# Fitting a minibinder to a MarR family regulator

A leucine at the end of a helix, with acidic neighbors close by, marks this site on a MarR family winged helix-turn-helix transcriptional regulator from Actinomycetes. A helical minibinder of 71 residues lies across it.

Target sequence: MSRPGAPPAGTSGGEPPDRTPVARFEAGVSALVRWSESNHIRLAVARRSGCDLASSELRLLEHFDLVAPMRVSDVAECLHVDVSTVSIQLRRLRQERLVEGLPDGSDGRVTLVSITAEGRVVMARVRAARRELLGEVFAQLPAAELEQAARVLLLVQQHMLGDARRTGG

Starting binder: MTEEQKAEVKRLAEELKRLYAKMRASGGKDKDKYRKQANKVWIQVFAVFQEAQAAGDDVSDYVAGVKAAIE

Every structure and outcome here comes from computation, and none has been measured.

The leucine is target L66, initially covered by binder F46, F49 and Q53 from helix 2 and V63 from helix 3. Each trial mutates the template, meaning the best design so far. Mutations are always in the binder, and target residues are labelled as such.

## Trial 1: Q50→F and K67→E

What happens with Q50→F in helix 2 and the charge reversal K67→E in helix 3?

Prediction: The pair is computed to be unfavorable and is dropped. Q50 only grazes the target, while K67 hydrogen-bonds to the backbone of target F64 and V67. The variant cannot be placed reliably. Glutamate cannot donate those bonds, which may matter, though either mutation could be responsible.

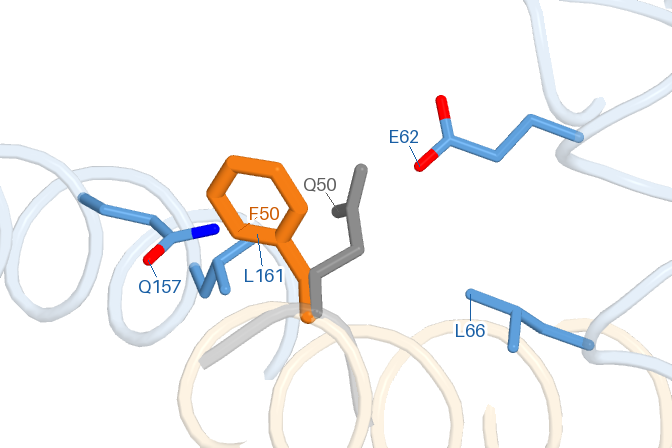
Q50→F overlaid on the template's pose, with the old side chain gray, the new one orange, and target E62, L66, Q157 and L161 blue. Each close-up shows one of several predicted models, with close polar atoms joined by dashes; the text follows the consensus of the predictions, so the two can differ.

## Trial 2: Q44→E and Q50→N

How do two conservative mutations in helix 2, Q44→E and Q50→N, fare?

Prediction: They are computed to be unfavorable, so the template stands. Q44 rests against target R165, where an acid might seem welcome, and asparagine merely shortens the amide at position 50. Yet no dependable binding arrangement emerges, leaving the cause open.

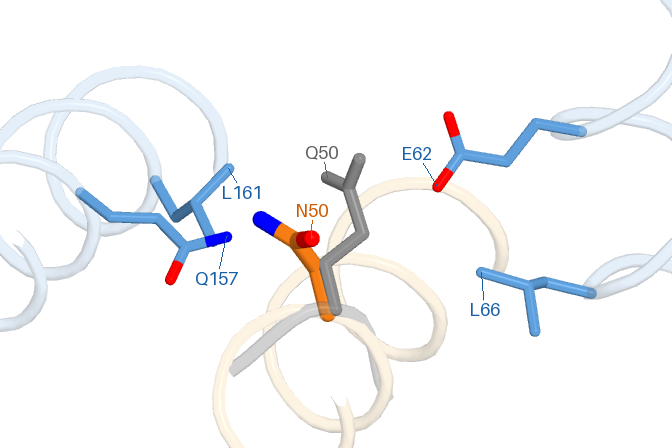
Q50→N overlaid on the template's pose, near target E62, L66, Q157 and L161.

## Trial 3: V63→R

What does V63→R do on its own in helix 3?

Prediction: This mutation is computed to be unfavorable, and valine stays. V63 makes a hydrophobic contact with target L66, and with arginine the binder's placement becomes uncertain. The broad guanidinium tip may fit this spot poorly.

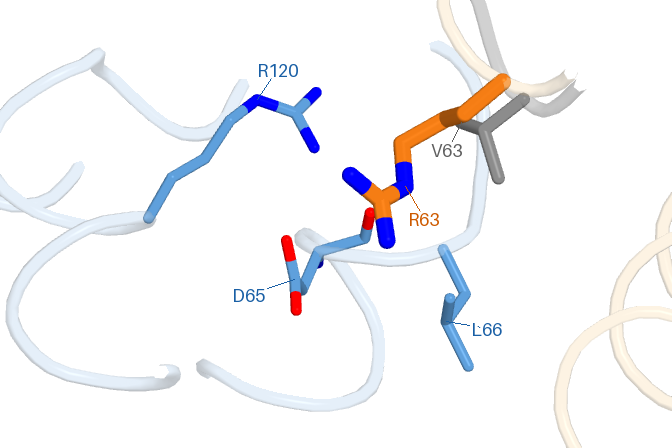
V63→R beside target D65, L66 and R120.

## Trial 4: Q44→D and F49→M

How does helix 2 respond to Q44→D with F49→M?

Prediction: The result is computed to be unfavorable, and neither is kept. In the template, Q44 touches target R165 and F49 lies against target L66, but the variant has no trustworthy pose. Flexible methionine may cover the leucine less well than a ring does. An acid at position 44 is also suspect, although it has not been tested alone.

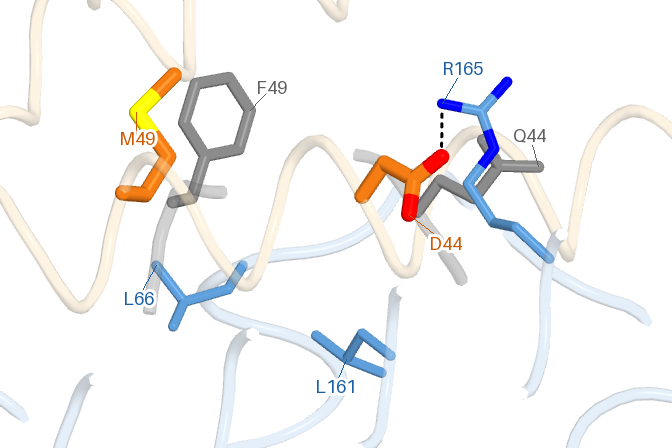
Q44→D and F49→M with target L66, L161 and R165.

## Trial 5: Q44→K and A47→W

What follows from Q44→K and A47→W, one helical turn apart?

Prediction: Together they are computed to be favorable, and both enter the template. A47 reaches only target L161, whereas tryptophan spans target M160 and L161. Position 44 trades its contact with target R165 for target G168. Burying more hydrophobic surface is a plausible explanation, but the lysine's share cannot be separated.

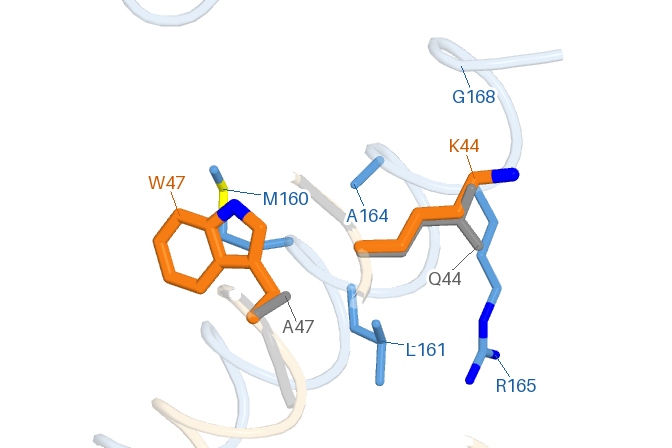
Q44→K and A47→W among target M160, L161, R165 and G168.

## Trial 6: E51→D and I70→A

What comes of shortening two side chains with E51→D and I70→A?

Prediction: The shortening is computed to be unfavorable and is set aside. Position 51 stays in faint contact near target Q158, while position 70 in helix 3 loses its light touch on target A68. Elsewhere binder N39 leaves target M70, but new contacts form, including a hydrogen bond from binder Q53 to target R127. These mixed shifts do not explain the result.

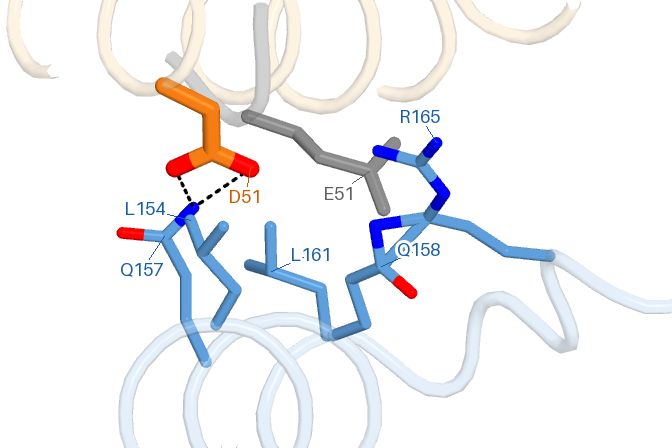
E51→D near target L154, Q157, Q158 and L161.

## Trial 7: K44→Y, F46→I and V48→T

How do K44→Y, F46→I and V48→T play out along helix 2?

Prediction: The trio is computed to be unfavorable, leaving the template as it is. Y44 meets target A164 instead of G168, and T48, like valine, only brushes target L161. I46 keeps target L66 and V67 but loses target H63, and binder Q50 and K67 lose hydrogen bonds to target E62 and F64, respectively. Position 46 may need the reach of an aromatic ring.

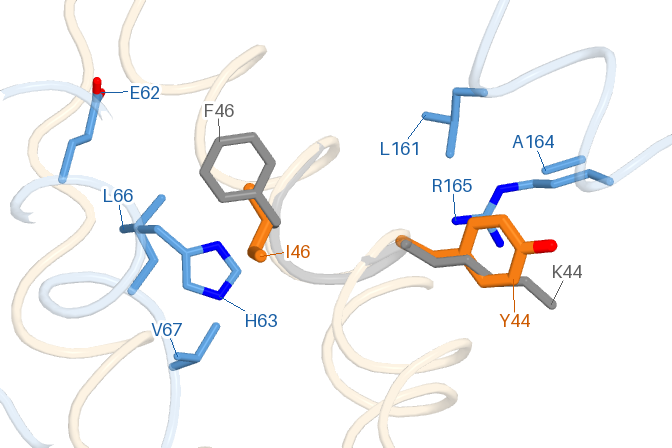
F46→I and K44→Y with target H63, L66, V67 and A164.

## Trial 8: D32→N and E51→R

What is the effect of replacing two acids through D32→N and E51→R?

Prediction: The effect is computed to be roughly neutral, and the template is unchanged. R51 settles against target Q158, which glutamate only skims. Position 32 gives up a marginal contact with target R71, and binder N39 loses target M70. Small gains and losses may cancel.

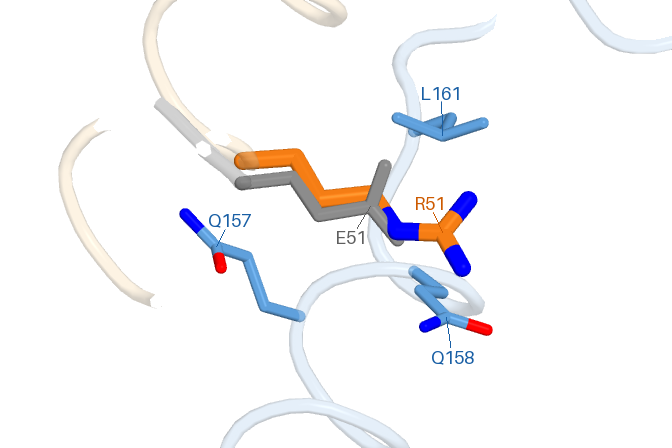
E51→R beside target Q157, Q158 and L161.

## Trial 9: W42→F and A54→Q

Where do a smaller ring, W42→F, and a longer polar side chain, A54→Q, lead?

Prediction: This combination is computed to be strongly unfavorable and is discarded. W42 spreads over V67, A68 and M70 in a target loop, and A54 sits against target L154. No convincing complex is found for the variant. Phenylalanine may cover too little of the loop, or glutamine may crowd the leucine.

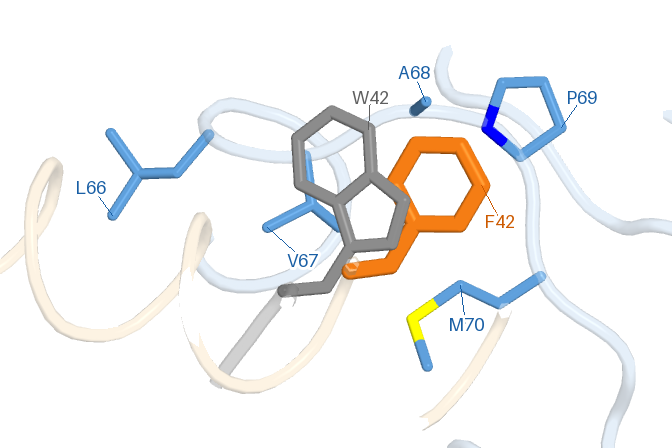
W42→F with target V67, A68, P69 and M70.

## Trial 10: Y20→F, R35→K and V48→L

How do three swaps between similar residues, Y20→F, R35→K and V48→L, turn out?

Prediction: They are computed to be highly unfavorable, and none carries forward. Y20 in helix 1 and V48 scarcely reach the target, whereas R35 lies against target R71 despite their like charges and forms a salt bridge with target D74. Lysine keeps the charge but lacks the flat guanidinium that may suit this double role. With the variant's pose unresolved, that remains an inference.

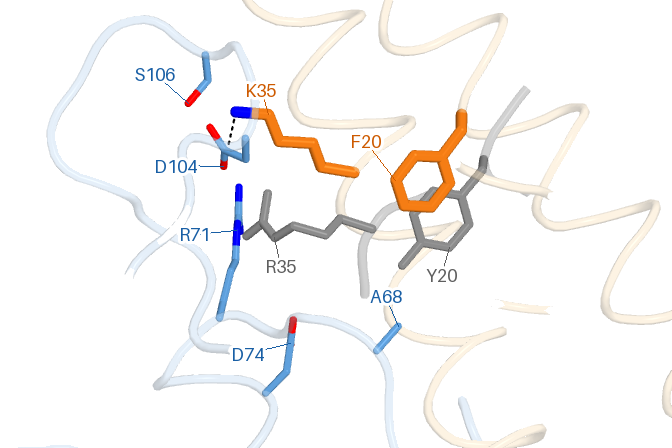
R35→K and Y20→F near target A68, R71 and D74.

## Trial 11: V48→Q and Q50→K

What if V48→Q and Q50→K make helix 2 more polar?

Prediction: The change is computed to be strongly unfavorable, so the template holds. Q50 now hydrogen-bonds to target E62 and leans on target L66, while V48 lightly touches target L161. Lysine could in principle pair with the glutamate, yet the binder finds no reliable placement. A neutral amide may fit position 50 better, or position 48 may need to stay hydrophobic.

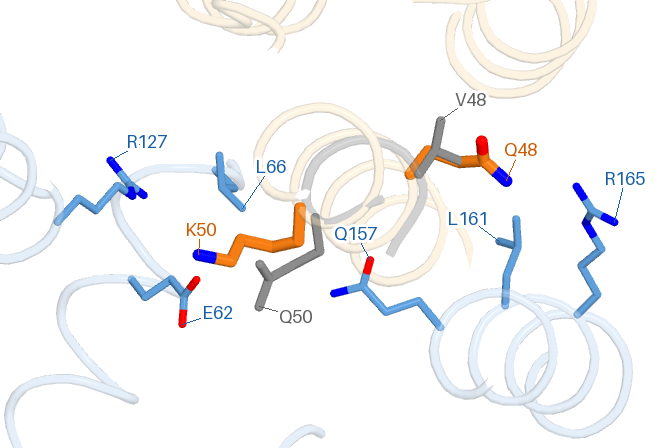
Q50→K and V48→Q overlaid on the template's pose, with target E62, L66 and L161.

## Trial 12: E8→I and E51→A

What happens when E8→I in helix 1 and E51→A in helix 2 remove two charges?

Prediction: Removing them is computed to be favorable, and the variant becomes the template. I8 lies against target R165, whose salt bridge passes from binder E8 to binder E4. A51 and binder W47 both gain contact with target Q157, and binder R11 hydrogen-bonds to the backbone of target A164. The nonpolar replacements may let both helices settle against this stretch of the target.

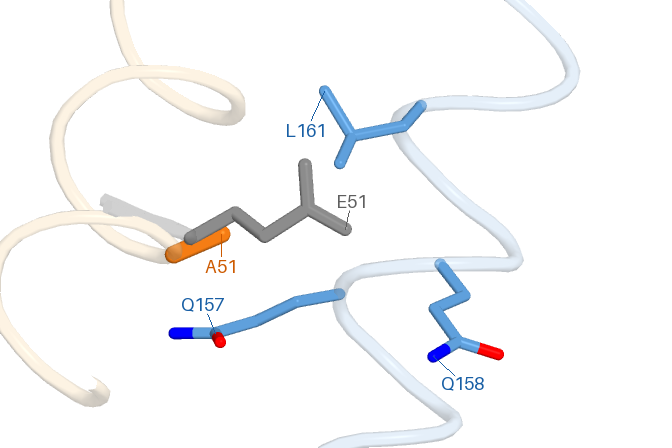
E51→A beside target Q157, Q158 and L161.

## Trial 13: K33→R and I43→M

How does the design take K33→R together with I43→M?

Prediction: The pair is computed to be favorable, and both are kept. Position 33 makes no lasting target contact in either form, and position 43 touches target C78 in both. Binder R11 loses its bond to target A164. Unbranched methionine may adapt better to the surface, but the contacts offer no clear explanation.

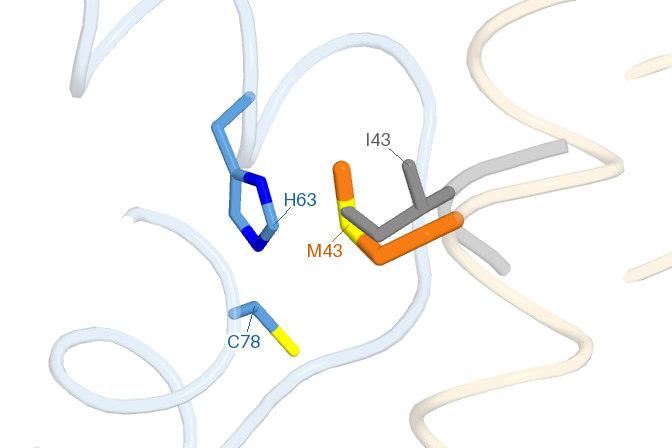
I43→M with target H63 and C78.

## Trial 14: F46→Y, V63→K and K67→M

What results when F46→Y adds a hydroxyl while V63→K and K67→M move a lysine along helix 3?

Prediction: This set is computed to be favorable, and all three join the template. Y46 hydrogen-bonds to target E62 as binder Q50 lets go of it. K63 keeps the contact with target L66 and bonds to the backbone of target F64, D65 and V67, taking over from binder K67. M67 rests on target A68 and P69.

Backbone carbonyls at the end of a helix welcome a positive donor, and lysine may cap them better from position 63. No mutation is isolated here, so the credit goes to the set.

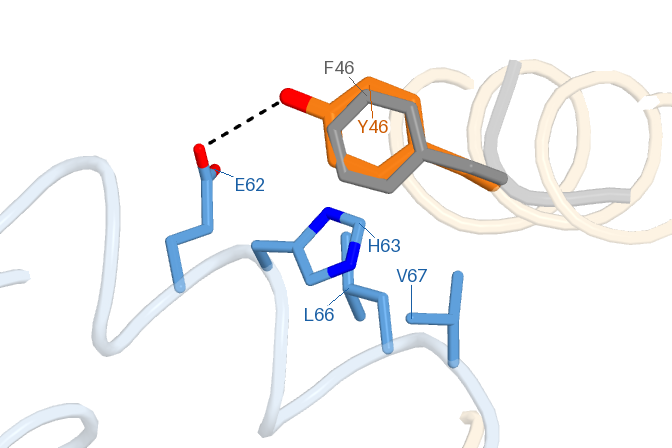
F46→Y among target E62, H63, L66 and V67.

## Trial 15: R35→W and F49→G

What about adding one ring with R35→W and removing another with F49→G?

Prediction: The exchange is computed to be very unfavorable and is not adopted. Tryptophan cannot reproduce the salt bridge from R35 to target D74. Glycine leaves no side chain to cover target L66 and tends to loosen helices. Either could account for the lack of a credible pose.

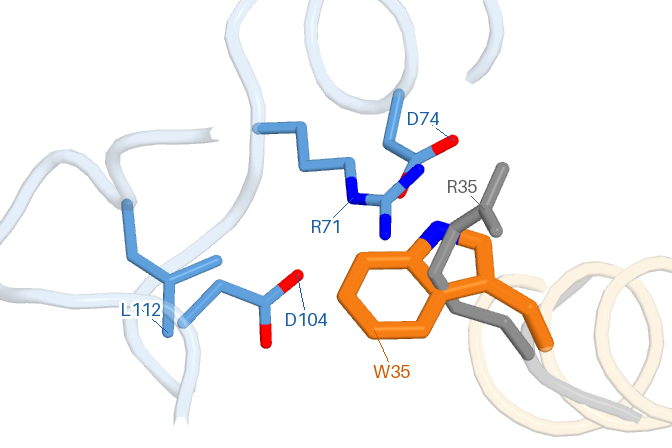
R35→W overlaid on the template's pose, near target R71, D74, D104 and L112.

## Trial 16: Q53→A

What does Q53→A do by itself in helix 2?

Prediction: Alanine is computed to be favorable and is carried forward. Q53 hydrogen-bonds to target R127 and has a backbone hydrogen bond with target R131, whereas A53 simply nestles against target R127. Binder Q50 also regains target L66. Polar contacts must repay the cost of shedding water, so a small, helix-friendly residue may serve better here.

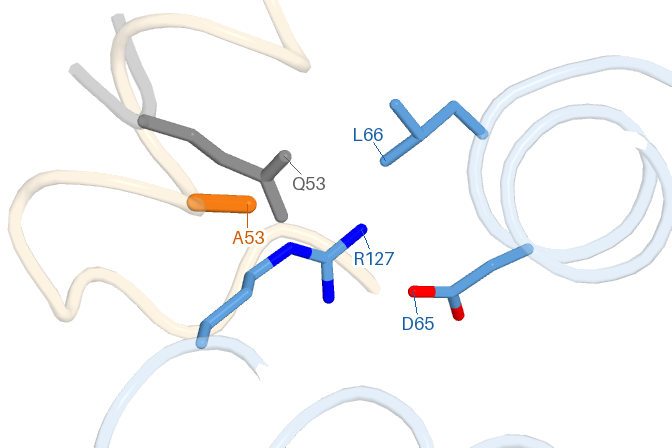
Q53→A beside target D65, L66 and R127.

## Trial 17: Y46→F and K63→E

How does the reversion Y46→F fare alongside the charge reversal K63→E?

Prediction: These mutations are computed to be strongly unfavorable, and both are dropped. Phenylalanine lacks the hydroxyl that bonds to target E62, and glutamate cannot donate to the backbone of target F64, D65 and V67 as K63 does. The variant has no well-defined placement, plausibly because both polar anchors disappear together.

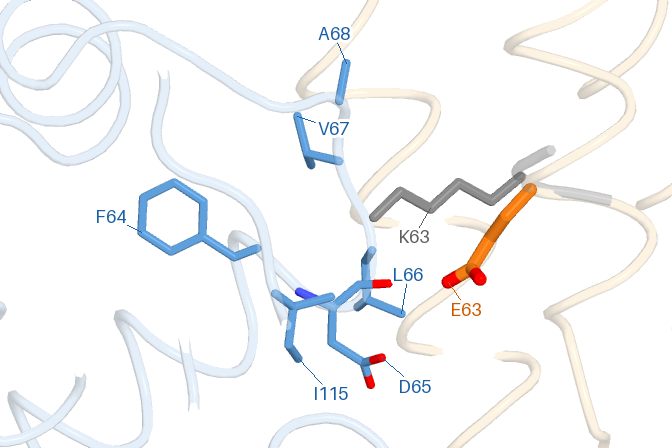
K63→E overlaid on the template's pose, with target F64, D65, L66 and V67.

## Trial 18: F49→L and K63→S

What comes of two smaller side chains, F49→L and K63→S?

Prediction: The outcome is computed to be unfavorable, and the template remains. F49 and K63 both sit against target L66, which their replacements hardly reach, and serine makes none of the lysine's bonds to the target backbone. Both positions seem to depend on reach.

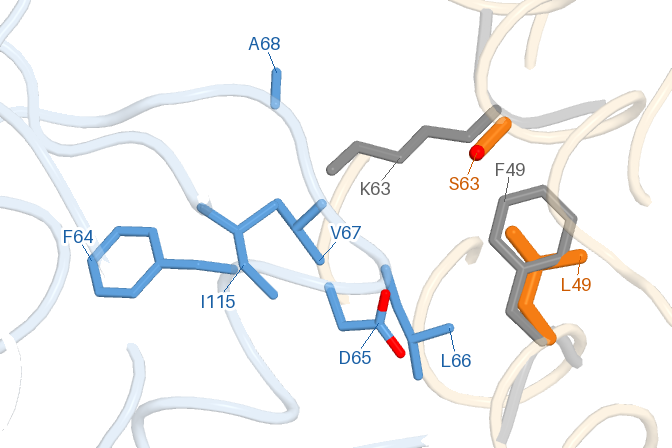
K63→S and F49→L with target F64, D65, L66 and V67.

## The resulting design

The best design is the template from trial 16. It carries E8→I, K33→R, I43→M, Q44→K, F46→Y, A47→W, E51→A, Q53→A, V63→K and K67→M. It is computed to be far more favorable than the start, with a confidently predicted interface.

Final binder: MTEEQKAIVKRLAEELKRLYAKMRASGGKDKDRYRKQANKVWMKVYWVFQAAAAAGDDVSDYKAGVMAAIE

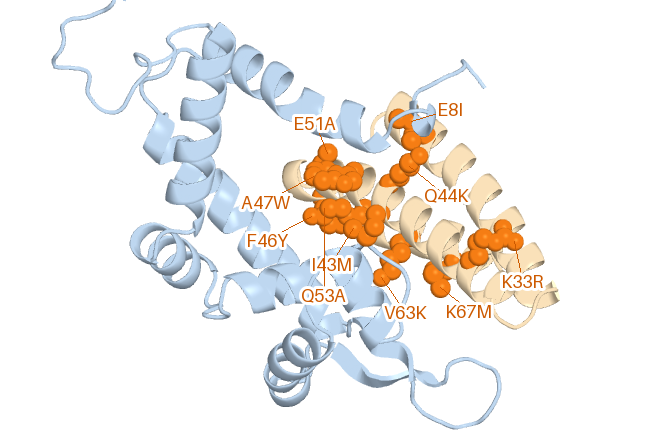
The whole final complex, with the target pale blue, the binder pale orange and side chains that differ from the start as orange spheres.

## What this target wants

The predictions favor surrounding target L66 with aromatic residues at binder positions 46 and 49, glutamine at 50 and lysine at 63. Y46 and K63 combine that packing with hydrogen bonds, to target E62 and the target backbone respectively.

Around this center, they favor large hydrophobic side chains: W42 and M67 on the target loop from V67 to M70, M43 by target C78, and W47 over target M160 and L161. Binder R35 and K36 supply positive charges for target D74 and E77, and alanine suits positions 51 and 53.

The predictions argue against arginine, glutamate or serine at 63, acids at 44, smaller side chains at 42, 46 or 49, and replacing R35 or Q50. Only V63→R and Q53→A are tested alone, so the other preferences are inferred from combined mutations and modelled contacts.